# Mutational analysis of a 66-residue minibinder

The target was the pyridoxamine 5'-phosphate oxidase putative domain-containing protein from an unclassified member of candidate division NC10.

Target sequence: MARALGNTLPDVLLARLSGRDLPARMGQAILIATTDPQGWPHPALLSYGEVVAVDARRLRLATYRSSGTSGNMRRDGTLTVCLIDEGMAYYVKTSVREKQNPMAGFPELARFEATVEMVLADQAREDLEPGARLTGGITFDPGCPLQEALQGWQAVVEGLRREA

Starting binder sequence: SEEVKQRILKLFAKHGMSEESFNYFVQIYEQTGSAEVVLKLLRPYYEGDEAGWEEVAALMVEYLLN

The two are predicted to dock like this:
Amino acid sequence: MARALGNTLPDVLLARLSGRDLPARMGQAILIATTDPQGWPHPALLSYGEVVAVDARRLRLATYRSSGTSGNMRRDGTLTVCLIDEGMAYYVKTSVREKQNPMAGFPELARFEATVEMVLADQAREDLEPGARLTGGITFDPGCPLQEALQGWQAVVEGLRREA
Amino acid sequence: SEEVKQRILKLFAKHGMSEESFNYFVQIYEQTGSAEVVLKLLRPYYEGDEAGWEEVAALMVEYLLN
Repeated sequence: MARALGNTLPDVLLARLSGRDLPARMGQAILIATTDPQGWPHPALLSYGEVVAVDARRLRLATYRSSGTSGNMRRDGTLTVCLIDEGMAYYVKTSVREKQNPMAGFPELARFEATVEMVLADQAREDLEPGARLTGGITFDPGCPLQEALQGWQAVVEGLRREA
Repeated sequence: SEEVKQRILKLFAKHGMSEESFNYFVQIYEQTGSAEVVLKLLRPYYEGDEAGWEEVAALMVEYLLN
């Protein structure tokens, strides 16, 4: 059951999206959703190297500037970020605006800023399913040497942490 | 040694880095054979904390080469 928490990121998400524990996130993906031109939910997967929280109300994202996801955000101005892992499920609803296209230093990426409008926490009901909990999230293999993946993610996150 | 590792983890925790991040740095060393590569990738997390950097860098070299 999802419970509304208000319009600020809880501390656990702020820490997780800080860009400070990035090596620990290398094998994990973030599910996002936008609305396509026909009104359908349009899901996509991002890495923690493409999303950073700069405070409890603002996220910054780097997405491929020619992608359907980027086009949806430009047109519709909404984005939901789903953070799912052991013991947690959060759905962060945002209003989003493109700030740079291309992102400075990254000719293939566009930079977006998302303002948190609502955070939902999704948990099993204790009275119906006592002790039920998530045991993991979405994982992936970057398919390249670890130092190359981390170096690339650090560069994008550093760019996102700078003001546009 | 385990004592050196625990000192590193304490320094990692001060900057919001987990044991999982430490394990990835060890894996990077195992794949590259280079403590220099590891330190280059670790350095940004200690921006603005030169004393902490000097300590964690020395301990990482000791741990990785040992």

All structures and binding effects described here came from computation rather than measurement.

## 1. S18->G/Y45->G

What S18->G/Y45->G did was greatly reduce predicted binding relative to the starting design, which remained the reference. Binder S18 had hydrogen-bonded to target D21, while binder Y45 had rested against target R20, P23 and Q154 and hydrogen-bonded to Q154. The variant could not be placed reliably on the target. Losing these side chains probably removed anchoring contacts, although their separate contributions were not resolved.

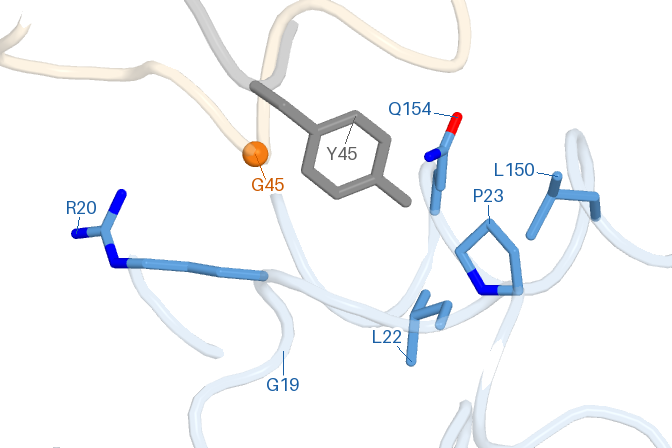
Binder Y45->G near target R20, P23 and Q154, with the old side chain gray, the new residue orange and target residues blue. Only one of the repeated predictions is pictured each time, with dashes for its possible hydrogen bonds; the text counts only contacts that most of the models share.

## 2. S21->V

Within the binder, the S21->V mutation sharply decreased predicted affinity. The serine, in helix 2, had touched target P23 and hydrogen-bonded to target D21 and the backbone of A24. Valine gave no dependable binding model, plausibly because its side chain can form neither bond.

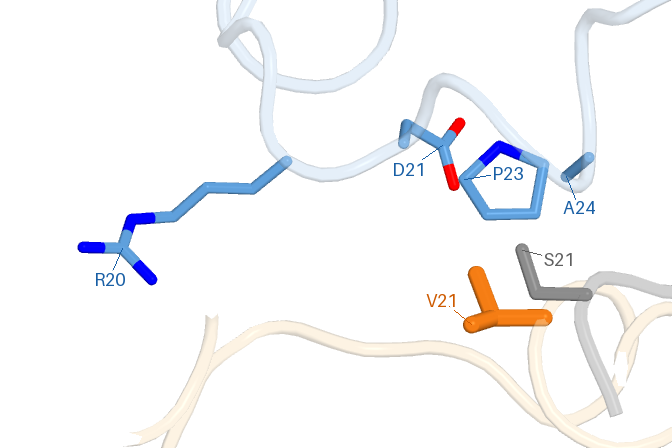
Binder S21->V beside target D21, P23 and A24.

## 3. M17->Y

With M17->Y swapped in, the design ended up a weaker predicted binder. The methionine lay in a binder loop and only grazed target R20 and D21. The variant's binding geometry was uncertain, so the contacts offered no explanation, though the loop may accommodate a rigid ring poorly.

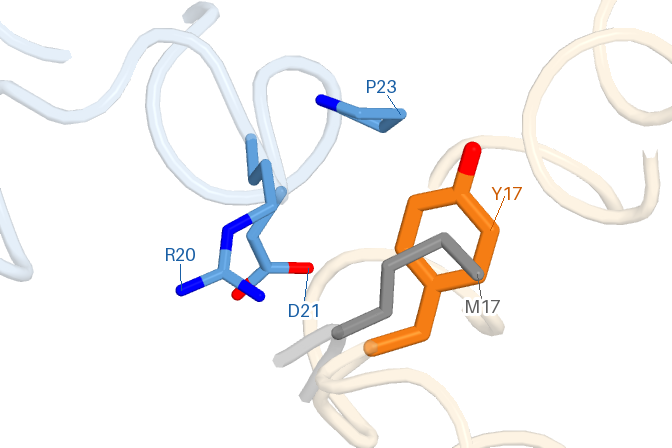
Binder M17->Y near target R20, D21 and P23.

## 4. S21->N

The complex formed by the target and the binder bearing S21->N was predicted to be much looser than with the reference. No trustworthy bound arrangement emerged. Asparagine can form hydrogen bonds, so polarity alone seemed insufficient: bonding to target D21 and A24 probably depended on serine's short reach.

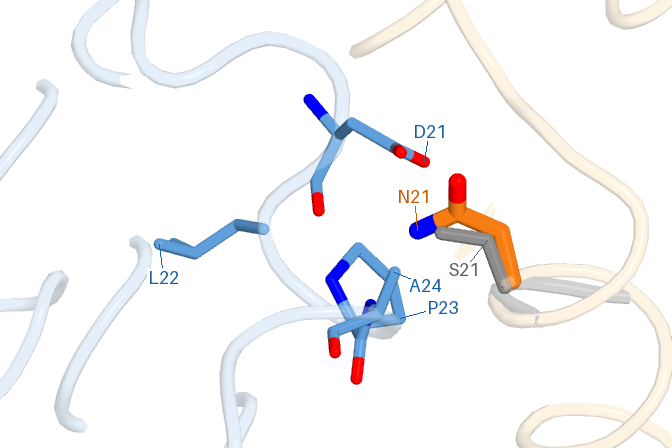
Binder S21->N, superimposed on the reference pose, with target D21, P23 and A24.

## 5. I28->W

The effect of I28->W was to reduce computed binding. Binder I28, in helix 2, had nestled against target L146 and Q147, whereas the tryptophan variant had no well-defined placement. The indole ring may have been too bulky for a site that suited isoleucine.

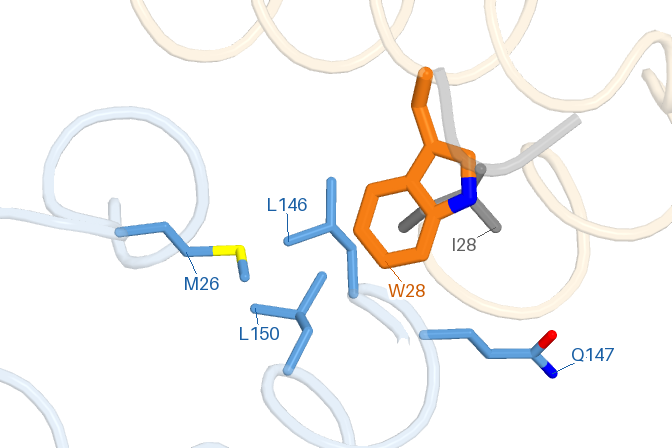
Binder I28->W among target M26, L146, Q147 and L150.

## 6. M17->W

The M17->W mutation decreased the binder's predicted affinity. Methionine had made only glancing contact with target R20 and D21, and tryptophan's contacts could not be assigned with confidence. As with tyrosine, a poor fit of the ring within the loop was possible but unproven.

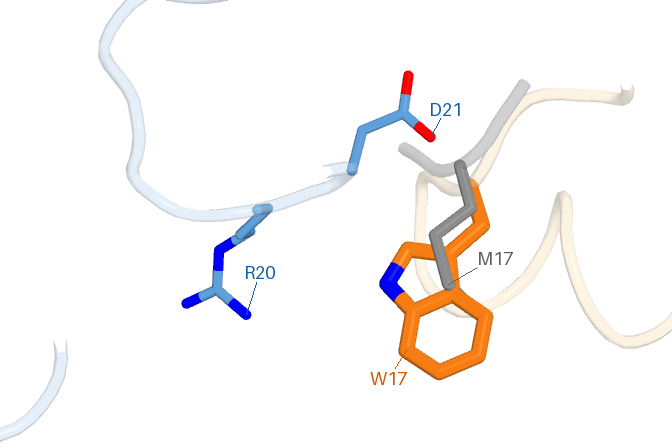
Binder M17->W beside target R20 and D21.

## 7. L41->K

Swapping in L41->K left a far weaker predicted binder. From helix 3, binder L41 had pressed against target Q147, L150 and Q151, with a backbone hydrogen bond to Q154. The lysine variant yielded no reliable complex. Burying a charge is costly, which probably made lysine a poor substitute in this packing role.

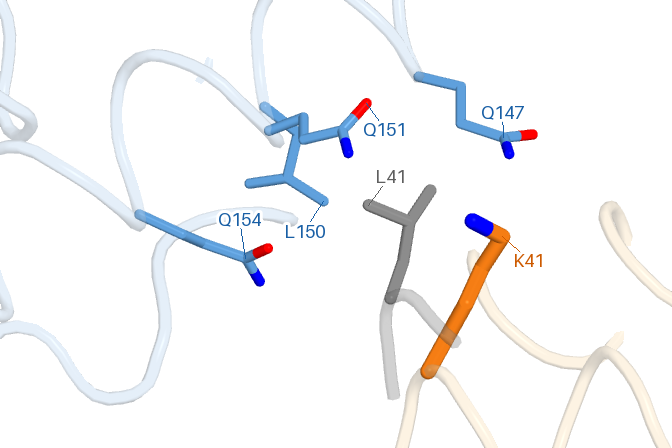
Binder L41->K facing target Q147, L150, Q151 and Q154.

## 8. S21->K/V37->Q

With the binder bearing S21->K/V37->Q, the complex was expected to be much looser than with the reference. Binder S21 had bonded to target D21 and A24, and binder V37 had touched target Q147; the new contacts were uncertain. Losing the serine could have sufficed, judging from variants 2 and 4, but the effect of V37->Q was not isolated.

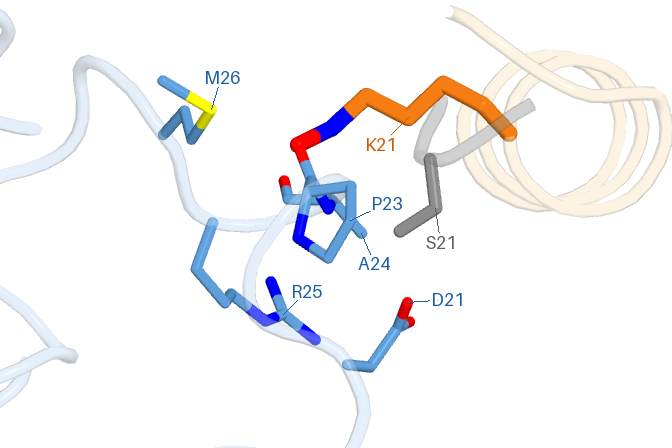
Binder S21->K near target D21, P23, A24 and M26.

## 9. S21->L

What S21->L did was cut predicted binding severely. No convincing pose was found, and leucine lacks the hydroxyl that had linked the binder to target D21 and A24. Nonpolar, polar and charged replacements had now all fared badly, suggesting a need for both small size and hydrogen bonding.

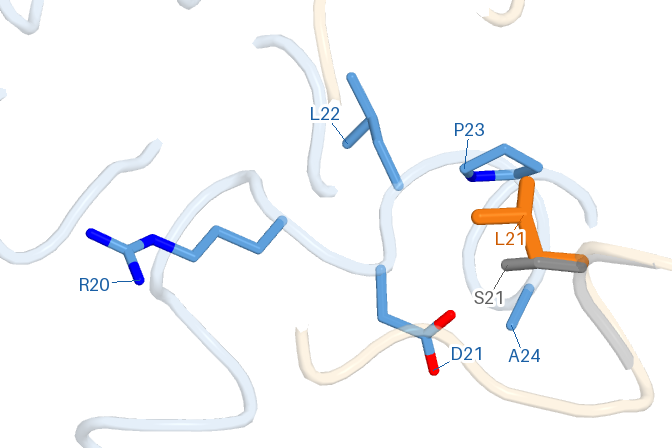
Binder S21->L, overlaid on the reference pose, with target D21, P23 and A24.

## 10. Q31->E

Within the binder, Q31->E increased predicted affinity for the target. The glutamine, in helix 2, had leaned on target L146. Glutamate kept that contact and added a hydrogen bond to the L146 backbone. A carboxylate is a good acceptor for a backbone NH, which may explain the gain. This variant became the reference.

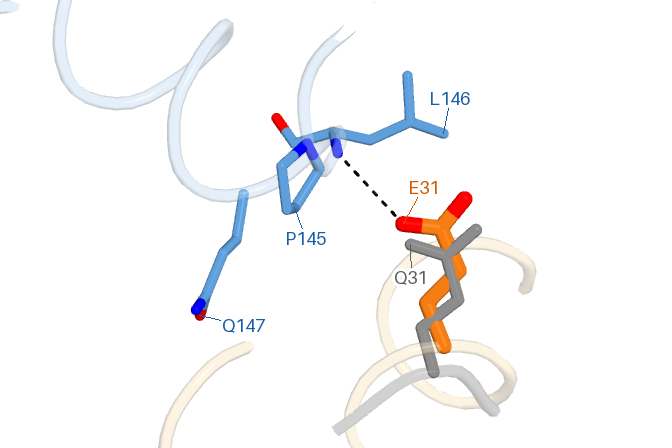
Binder Q31->E next to target P145, L146 and Q147.

## 11. M17->F

With M17->F swapped in, the design ended up a much weaker predicted binder than the new reference. Where methionine had brushed target R20 and D21, phenylalanine settled against target P23, and binder Y45 lost its own contact with that proline. The new contact apparently came at the expense of a more useful one.

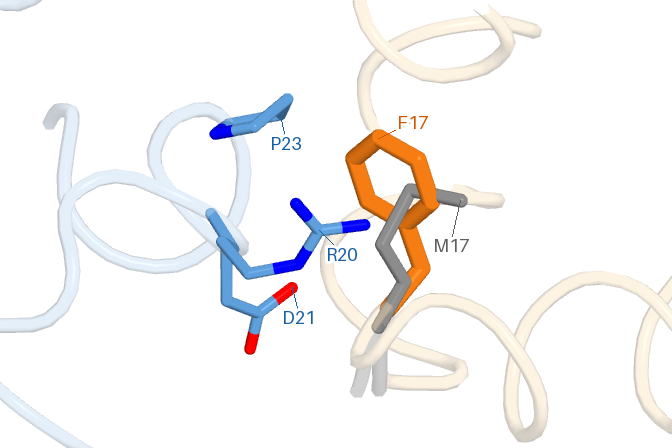
Binder M17->F with target R20, D21 and P23.

## 12. G16->Q/I28->S

The complex formed with the G16->Q/I28->S binder was predicted to be far looser than with the reference. Binder G16 had scarcely reached target R20 and D21, while binder I28 had lain against target L146 and Q147. The variant's pose was unresolved. Serine may have given up nonpolar packing, or glutamine may have strained a loop suited to glycine.

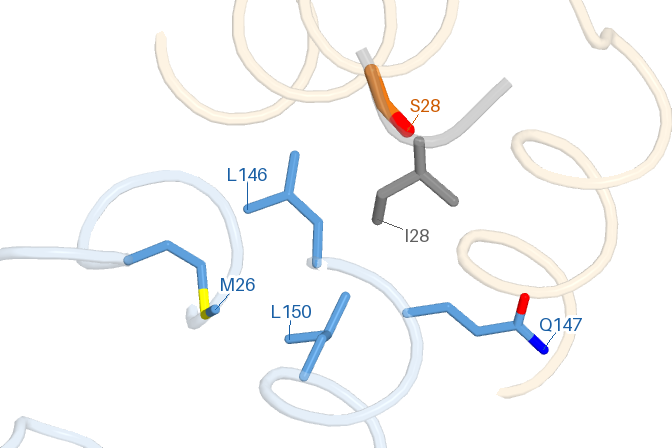
Binder I28->S near target M26, L146, Q147 and L150.

## 13. K14->E

The effect of K14->E was to boost predicted binding. Neither residue at this position in binder helix 1 made persistent contact with the target, so contacts did not explain the gain. Charge reversal might have acted through longer-range electrostatics. The variant, carrying K14->E/Q31->E, became the reference.

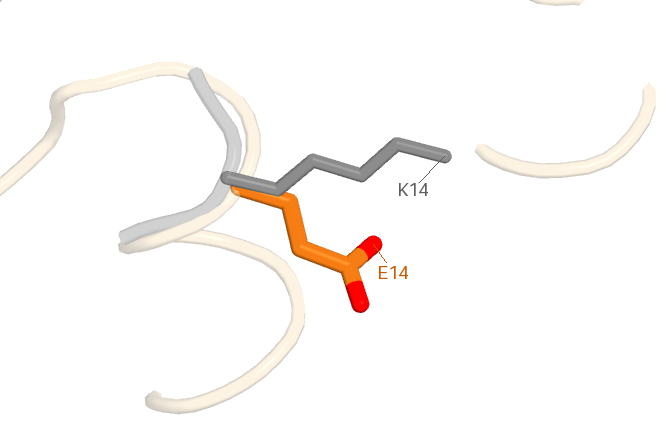
Binder K14->E, with no target residue close enough to be drawn.

## 14. F25->P/K40->M

The F25->P/K40->M mutations greatly decreased the binder's computed affinity. Binder F25 had rested on target P23, whereas binder K40 had no consistent target partner. No credible bound model was obtained. Proline probably disturbed helix 2 as well as removing the aromatic contact, but a contribution from K40->M could not be excluded.

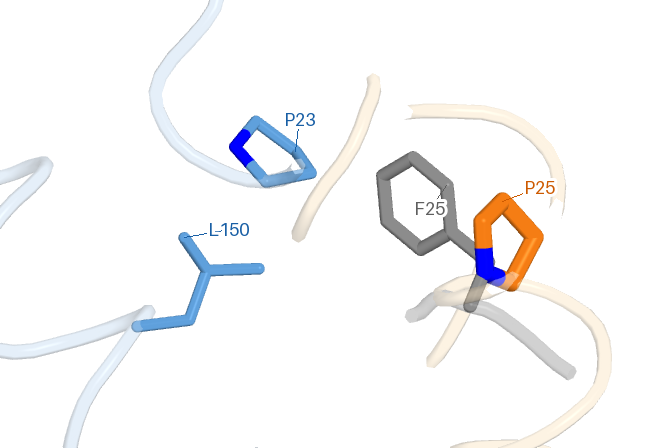
Binder F25->P beside target P23 and L150.

## 15. Y24->L/Q27->K

Swapping in Y24->L/Q27->K produced a much stronger predicted binder. Binder Y24 had contacted target P23, A24, M26 and L146 and hydrogen-bonded to the backbone of G27. Leucine retained only the P23 and M26 contacts, while binder K27 lay against target L146 as glutamine had.

The gain therefore did not come from added contacts at these positions. Leucine may have fitted the nonpolar surface more comfortably, or lysine may have stabilized helix 2 by pairing with binder E31 one turn away. Both mutations were carried into the new reference.

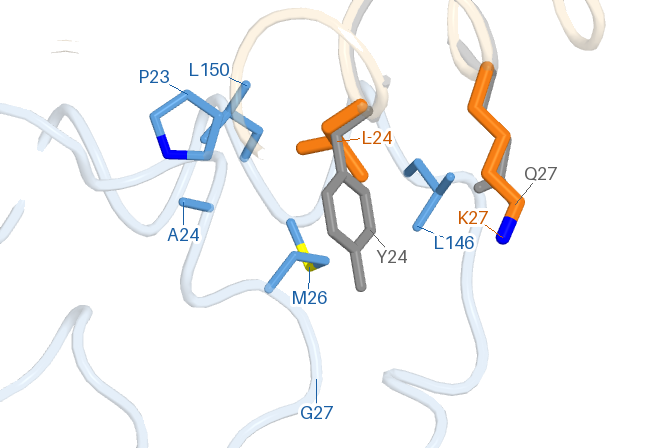
Binder Y24->L/Q27->K with target P23, A24, M26, G27 and L146.

## 16. L24->Y/V37->I

With the binder bearing L24->Y/V37->I, the modelled complex was looser than with the reference. The restored tyrosine regained target A24 and L146, binder I37 touched target Q147 as valine had, and binder F25 picked up target L150. Broader contact again did not mean better predicted binding, although either mutation could have caused the loss.

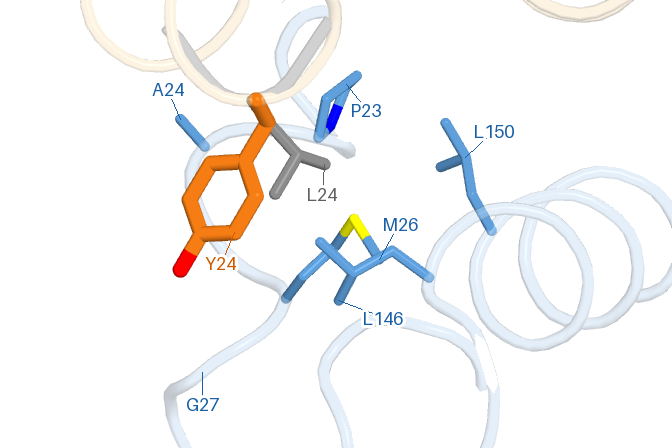
Binder L24->Y among target P23, A24, M26 and L146.

## 17. M17->E/V37->T

What M17->E/V37->T did was lower predicted binding steeply. Unlike the lightly touching methionine, binder E17 pressed on target D21 and hydrogen-bonded to its backbone, but this brought two negative charges together. Binder T37 kept the contact with target Q147.

Elsewhere, binder L24 and F25 gained target L146 and L150, respectively, while binder Y45 lost its packing against target R20, P23 and Q154. Repulsion and the loss of that packing were plausible causes, though threonine may also have contributed.

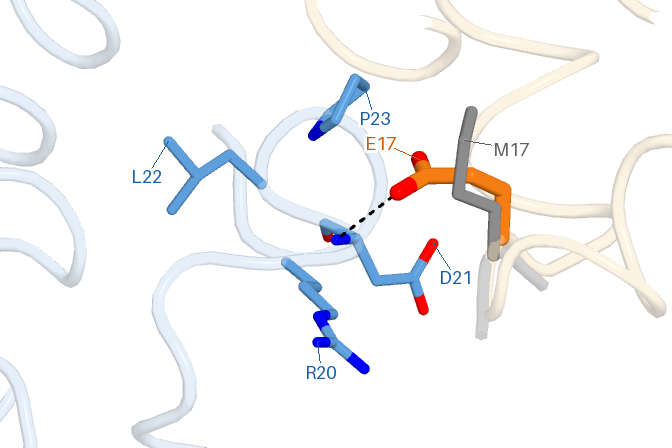
Binder M17->E beside target R20, D21 and P23.

## 18. L24->Y/V61->I

Within the binder, L24->Y/V61->I decreased predicted affinity. Tyrosine added target L146 to leucine's contacts with P23 and M26. Binder position 61, in helix 4, had no stable target contact before or after. Together with variant 16, this pointed toward tyrosine as the liability without isolating it.

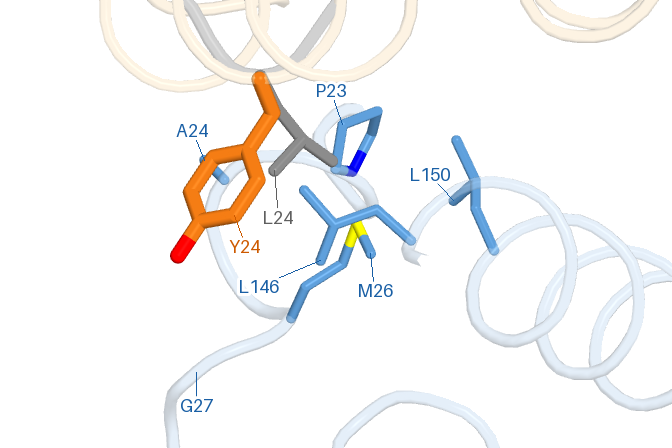
Binder L24->Y near target P23, M26 and L146.

## 19. G16->D/L24->F

With G16->D/L24->F swapped in, the design ended up a weaker predicted binder. Binder D16, like glycine, only skimmed target R20 and D21. Phenylalanine kept target P23 and M26 and added L146 and L150; binder F25 also gained L150, but binder K27 lost L146. An aromatic ring at position 24 may have crowded its neighbours, although the aspartate's effect was not separable.

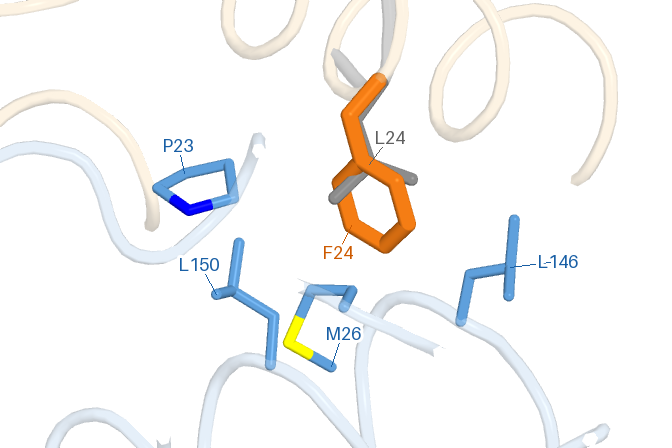
Binder L24->F with target P23, M26, L146 and L150.

## The resulting design and the target's preferences

The best design was variant 15, which carried K14->E/Y24->L/Q27->K/Q31->E and was predicted to bind far better than the starting design, with a confidently modelled interface.

Final binder sequence: SEEVKQRILKLFAEHGMSEESFNLFVKIYEETGSAEVVLKLLRPYYEGDEAGWEEVAALMVEYLLN

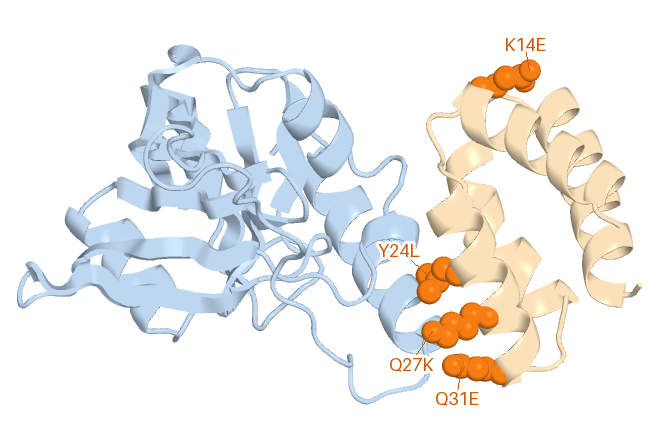
The final complex, with the target pale blue, the binder pale orange and side chains that differ from the start as orange spheres.

Binder helices 2 and 3 and the loop residue S18 carried the modelled interface. Against the target stretch from R20 to M26, the predictions favored a small hydroxyl side chain at binder position 21, bonded to target D21 and A24. They also favored retaining binder S18 for hydrogen bonding and the rings of F25 and Y45 against target P23, although these were changed only in double mutants. Against the target helix from L146 to Q154, they favored medium-sized aliphatic side chains, namely binder I28 and L41.

The predictions further favored glutamate at binder positions 14 and 31, although E14 lay outside the interface and E31's hydrogen bond to target L146 was absent from the final model. Leucine at binder position 24 with lysine at 27 was favored as a pair.

The binder changes to avoid, by the same predictions, were larger residues at 21, aromatic rings at 17, tryptophan at 28 and lysine at 41. Double mutants also cautioned against aromatic rings at 24, proline at 25, serine at 28 and an acidic residue at 16 or 17, close to target D21.